Nanobody design against a DUF6471 domain-containing protein

The target is a DUF6471 domain-containing protein from Alteromonadaceae.

Target sequence: MDPQESINNRIALEPYKLAVKRYIRAMMMLKGVKYEDLSDALASRGIVIKAGNLRSKINKGMIATDLFIALIEILDVQQTAMVDILKLLDQSSENS

Starting nanobody, numbered sequentially along the chain: EVQLVESGGGLVQAGGSLRLSCVASGIDIGDSFLAWYRQPPGNERDWVATIRGETTNYADSVKGRFTVSRDNAKNTLYLQMNSLEPEDTATYYCWDLFHNIWGQGTLVTVSS

All structures and effects on binding described here are computed estimates, and none has been tested by experiment.

With D31->Q, predicted binding weakens sharply. In the starting design, CDR1 residue D31 forms a salt bridge with target K87. Glutamine is longer and uncharged, so losing that attraction may be the cause, but the variant has no reliable modeled pose to confirm it.

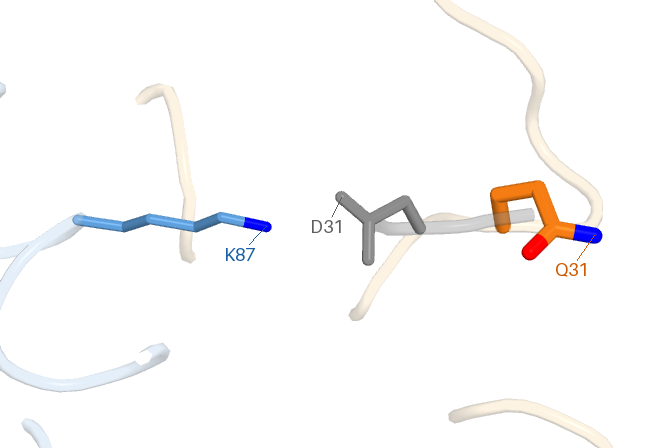
D31->Q beside target K87, with the old side chain gray, the new one orange and target residues blue. In every panel, a dashed line is a polar contact in that particular model; the text goes by what most predictions agree on, which may be fewer bonds.

The predicted effect of T50->W + T55->E + F98->K on affinity is strongly detrimental. Both CDR2 threonines rest against target L30, with T55 also reaching K31, while F98 in CDR3 lies against target D84, K87 and L88. The design brings bulk and charge to these contacts at once. Its pose is uncertain, and no single replacement can be blamed.

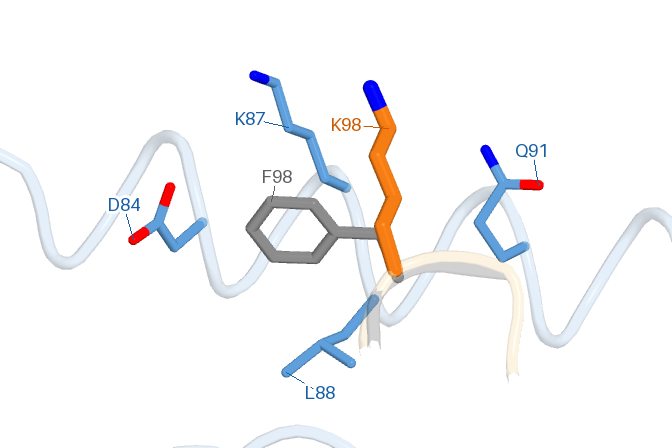
F98->K with target D84, K87, L88 and Q91, the variant overlaid on the earlier pose.

For binding to the target, D31->H + F33->I + R52->Y is predicted to be detrimental. In the incumbent, F33 of CDR1 covers target A26, M27 and L30, and R52 of CDR2 touches target L30 and pairs with D84, though close to the like-charged K87. The design removes the charges behind the salt bridges at binder positions 31 and 52 and shrinks a hydrophobic contact. No dependable pose shows which matters.

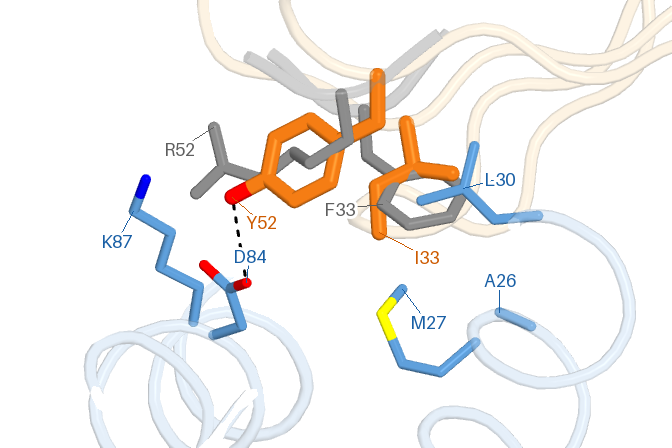
R52->Y and F33->I with target A26, M27, L30, D84 and K87.

With T50->W alone, modeled binding weakens greatly. The model cannot place this variant with confidence, but tryptophan is probably too large for the space threonine fills against target L30. This replacement could account for the earlier three-site loss without any help from T55->E or F98->K.

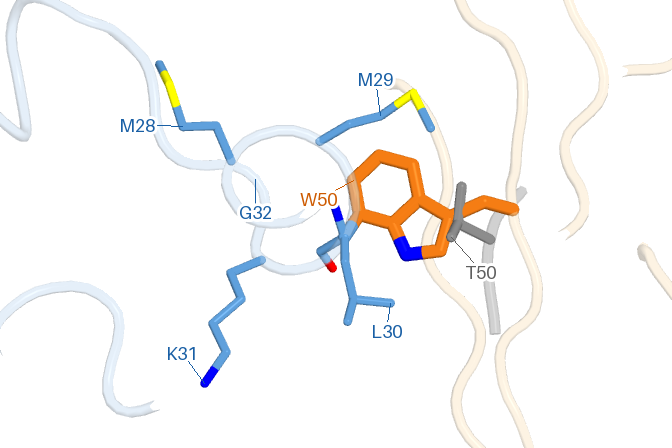
T50->W beside target M28, M29, L30, K31 and G32.

The expected effect of F33->I + T50->P + R52->I on affinity is detrimental. All three original side chains meet target L30. Isoleucine cannot reproduce the charge pairing of R52 with target D84, and proline may distort the binder's strand. These remain possibilities, since the pose is unresolved.

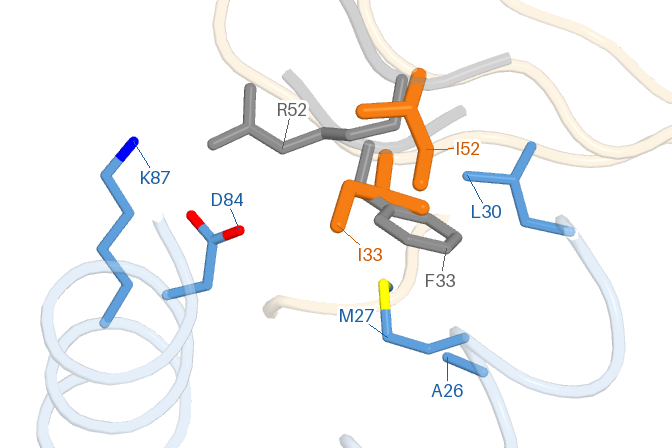
F33->I and R52->I with target A26, M27, L30, D84 and K87.

For binding, R52->A + T56->D + N57->Y is predicted to be highly detrimental. In the incumbent's CDR2, T56 only grazes target L30, whereas N57 leans on it and hydrogen bonds to the backbone of target M29. Changing N57 while truncating R52 puts polar anchors on both sides of the contact at risk, and no credible pose emerges.

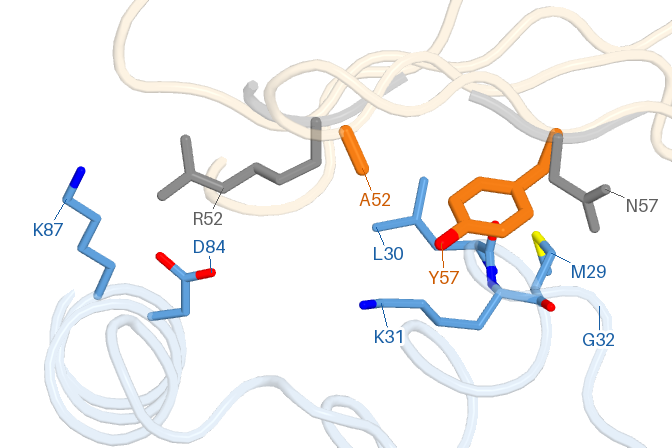
N57->Y and R52->A with target M29, L30, K31, G32, D84 and K87, the variant overlaid on the earlier pose.

With R52->Y + T55->I + N57->K, predicted binding weakens. The design alters the CDR2 residues that contact target D84, K31 and the M29 backbone, and the new lysine may sit unfavorably near target K31. Without a trustworthy pose, the contributions cannot be separated.

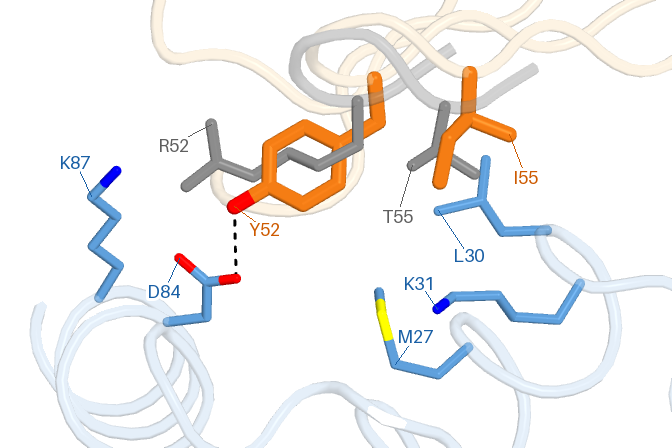
R52->Y and T55->I with target M27, L30, K31, D84 and K87.

The computed effect of N57->Y alone on affinity is severely detrimental. Its placement is again uncertain. Asparagine's short amide seems well suited to reaching the backbone of target M29, a geometry that neither tyrosine nor the earlier lysine would readily copy.

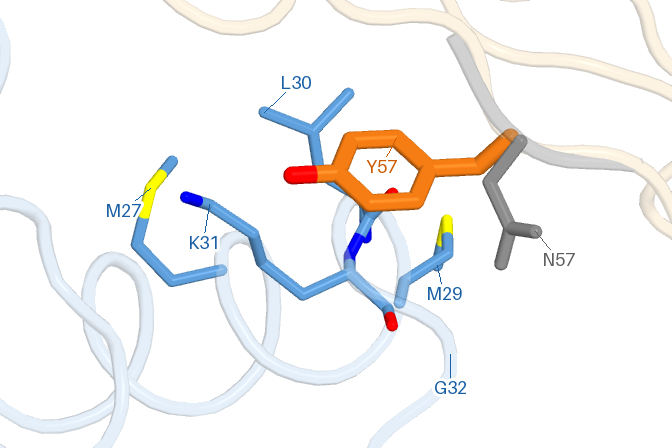
N57->Y with target M27, M29, L30, K31 and G32, the variant overlaid on the earlier pose.

For binding, N100->L is predicted to be strongly detrimental. N100 in CDR3 makes only glancing contact with target R22, and the variant has no settled pose. The contacts do not explain so large a loss, though an effect on loop shape is conceivable.

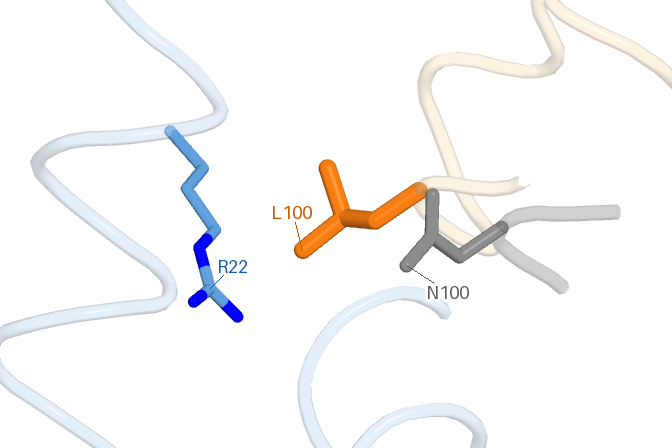
N100->L beside target R22.

With H99->Y, predicted binding improves, and this design becomes the incumbent. The CDR3 tyrosine keeps histidine's contact with target Q91 and adds a backbone hydrogen bond to target N95. The larger ring may seat the loop better. Meanwhile, binder D31 loses its salt bridge to target K87, so that pairing is not essential in this background.

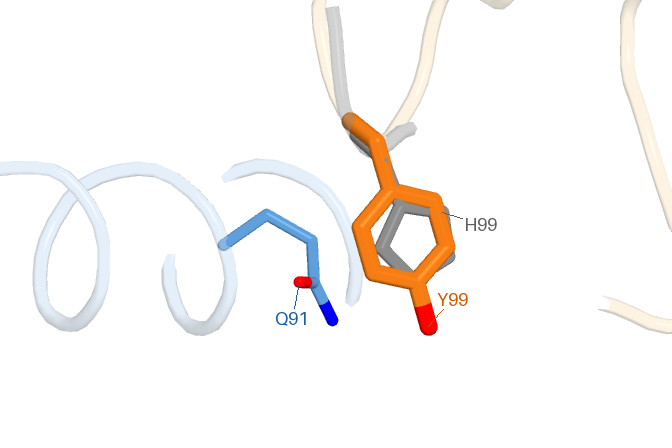
H99->Y beside target Q91.

The predicted effect of L97->I + F98->N + Y99->Q on affinity is heavily detrimental. In the incumbent, L97 sits against target A26 and L88 and makes a backbone hydrogen bond to R22, while F98 and Y99 extend the contact through target K87 to Q91. Exchanging both rings for amides plausibly removes too much nonpolar surface, although the model offers no firm pose.

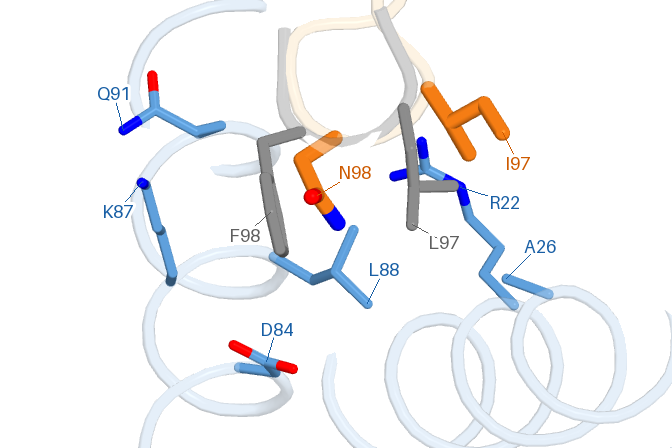
F98->N and L97->I with target R22, A26, D84, K87, L88 and Q91, the variant overlaid on the earlier pose.

For binding, F33->L + R52->Y + L97->F is predicted to be beneficial, and all three carry forward. Binder Y52 trades the salt bridge to target D84 for a hydrogen bond and lies across M27, L30 and D84. Binder F97 keeps leucine's contacts and also presses against target R22, while binder L33 now only brushes target A26, M27 and M29. The broader aromatic contacts may outweigh that retreat, but none is isolated. R52->Y also appears in two earlier losing designs, so its companions matter.

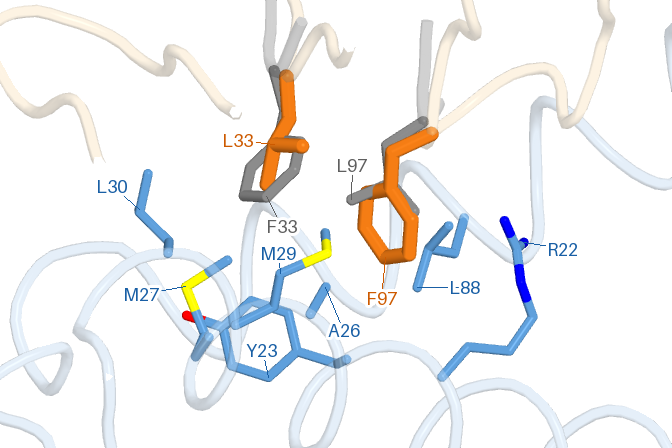
L97->F and F33->L with target R22, Y23, A26, M27, M29, L30 and L88.

With Y52->R + F98->M + Y99->N, modeled binding weakens substantially. Binder R52 regains the salt bridge to target D84 but gives up M27. Binder M98 reaches the same residues as phenylalanine, while N99 just skims target K87 and Q91. Elsewhere, binder L33 gains contact with target L30, and binder D31 loses a backbone hydrogen bond to K87 present in the incumbent. The restored charge pair apparently cannot offset the loss of aromatic surface.

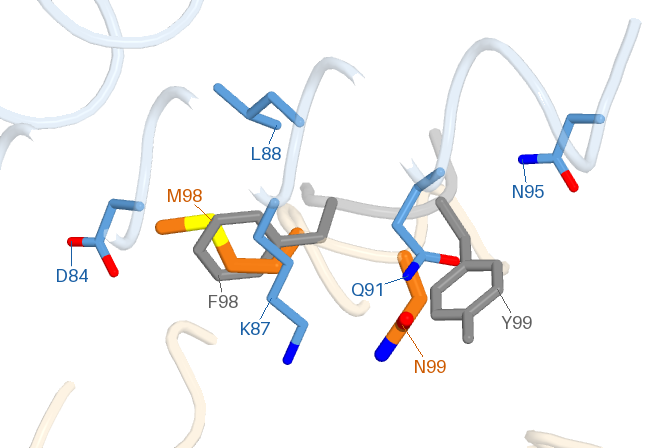
F98->M and Y99->N with target D84, K87, L88, Q91 and N95.

The expected effect of I29->V + G30->S + T50->V on affinity is beneficial, giving a new incumbent. Binder positions 29 and 30 in CDR1 have no persistent target contact before or after. V50 meets target M29 and L30 just as threonine does, but with a methyl in place of the hydroxyl. That should suit these nonpolar neighbors without adding bulk, though the CDR1 replacements could contribute indirectly.

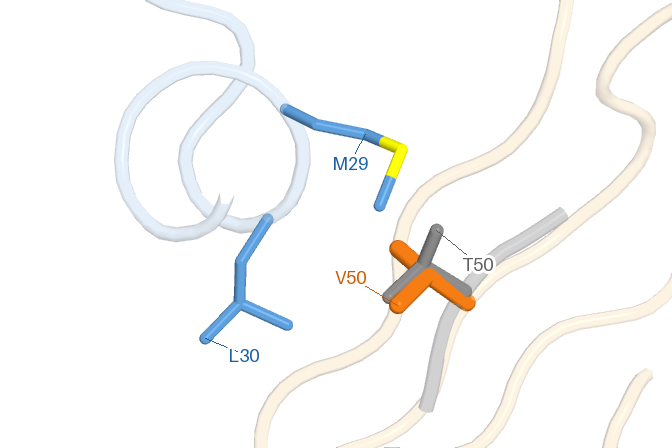
T50->V with target M29 and L30.

For binding, Y52->H is predicted to be very detrimental. Histidine retains target L30 but loses contact with M27 and D84, including the hydrogen bond. This single replacement suggests that the position needs tyrosine's length and hydroxyl to span the nonpolar patch and reach the acid. A smaller ring is not enough.

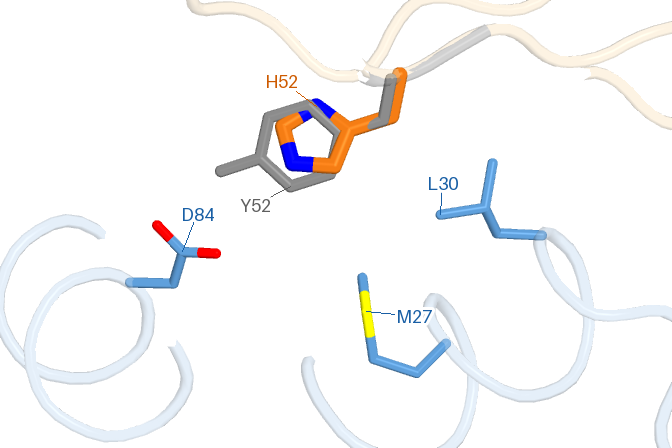
Y52->H with target M27, L30 and D84.

With W95->Y + F97->P + Y99->F, predicted binding falls steeply. In CDR3, position 95 loses its faint contact with target R22 and M29. Binder P97 retains only target A26, losing L88 and R22, and it lacks the backbone NH that may have supplied the hydrogen bond to R22. Binder F99 touches target L88 and Q91 but drops the incumbent's hydrogen bond to Q91. Binder D31 and F98 also lose interactions with target K87. New contacts from binder L33 and Y37 with the target's A26 to L30 stretch do not appear to compensate.

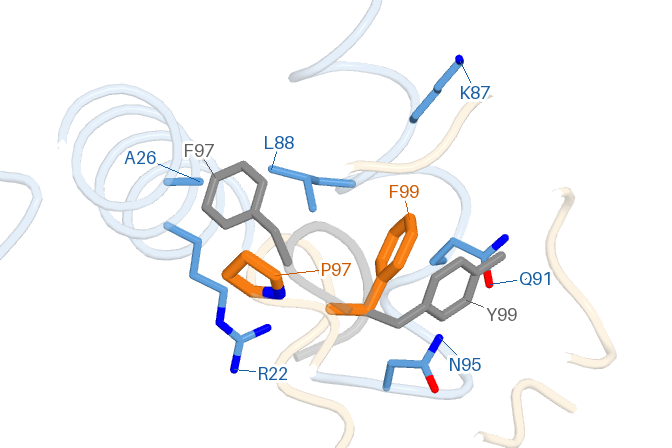
Y99->F and F97->P with target R22, A26, K87, L88, Q91 and N95, the old binder overlaid on the new pose.

The computed effect of V50->I + Y99->N + N100->E on affinity is detrimental. Binder I50 keeps target M29 and L30, and E100 gains a salt bridge to target R22. However, binder F97 loses both its packing and its backbone hydrogen bond with R22, and N99 leaves target Q91, merely grazing N95. Binder L33 picks up target M27, while D31 loses its backbone bond to K87. The new charge pair may come at the expense of the CDR3 fit.

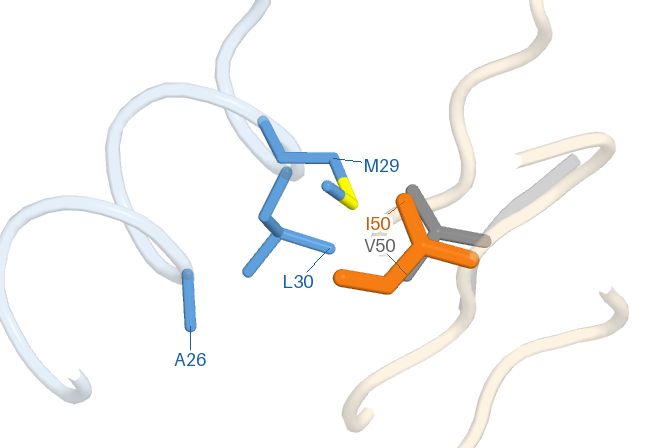
V50->I with target A26, M29 and L30.

For binding, Y99->H is predicted to be roughly neutral, and the incumbent keeps its tyrosine. Either ring rests against target Q91 and hydrogen bonds to it. Tyrosine's earlier advantage therefore seems to depend on the rest of the binder.

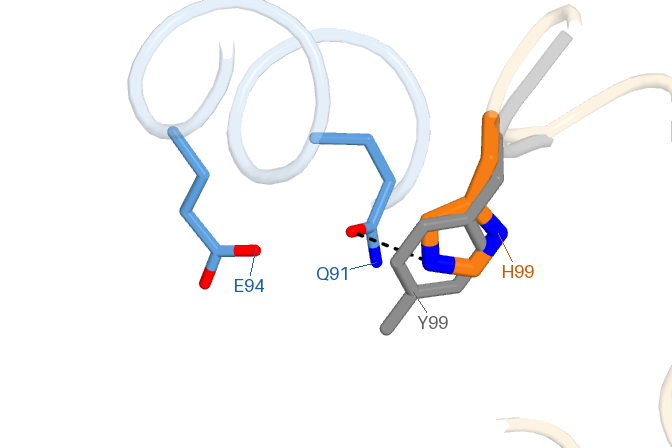
Y99->H with target Q91 and E94.

The best design carries I29->V + G30->S + F33->L + T50->V + R52->Y + L97->F + H99->Y. It has a confidently modeled interface and is predicted to bind far better than the starting nanobody.

Final sequence: EVQLVESGGGLVQAGGSLRLSCVASGIDVSDSLLAWYRQPPGNERDWVAVIYGETTNYADSVKGRFTVSRDNAKNTLYLQMNSLEPEDTATYYCWDFFYNIWGQGTLVTVSS

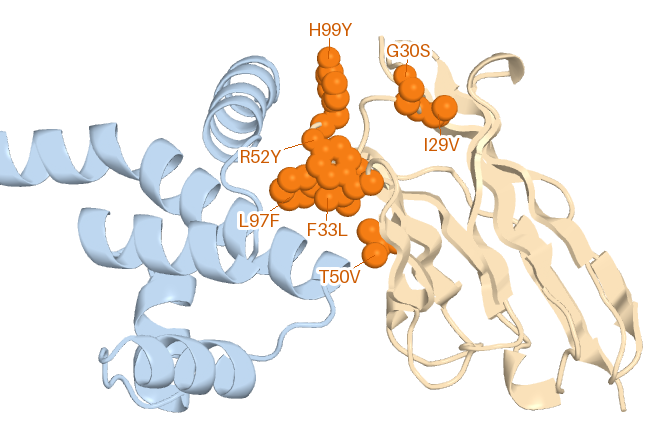
The final complex, with the target pale blue, the binder pale orange and side chains that differ from the start as orange spheres.

The predictions favor a binder that covers two helical stretches of the target, R22 to L30 and D84 to Q91. Around target M29 and L30, they favor a compact nonpolar residue such as valine at binder position 50, flanked by framework W47 and by T55, with N57 bonding to the target backbone. Binder position 52 does best with tyrosine, which lies over target M27 and L30 and hydrogen bonds to D84.

In CDR3, the favored pattern is a run of rings: F97 against target R22, A26 and L88 with its backbone hydrogen bond intact, F98 against target D84, K87 and L88, and tyrosine or histidine at 99 against target Q91. The support for 97 and 98 comes only from combined replacements. Binder D31, whose backbone bonds to target K87, and N100 are best retained, although their contacts do not fully explain their sensitivity.

The clearest replacements to avoid, each predicted to be costly alone, are D31->Q, T50->W, Y52->H, N57->Y and N100->L. Proline at 97 and amide side chains at 98 or 99 appear only in losing combinations. The models also discourage giving up aromatic contact for a salt bridge to target D84 or R22, since both designs that make such a trade are predicted to bind less well.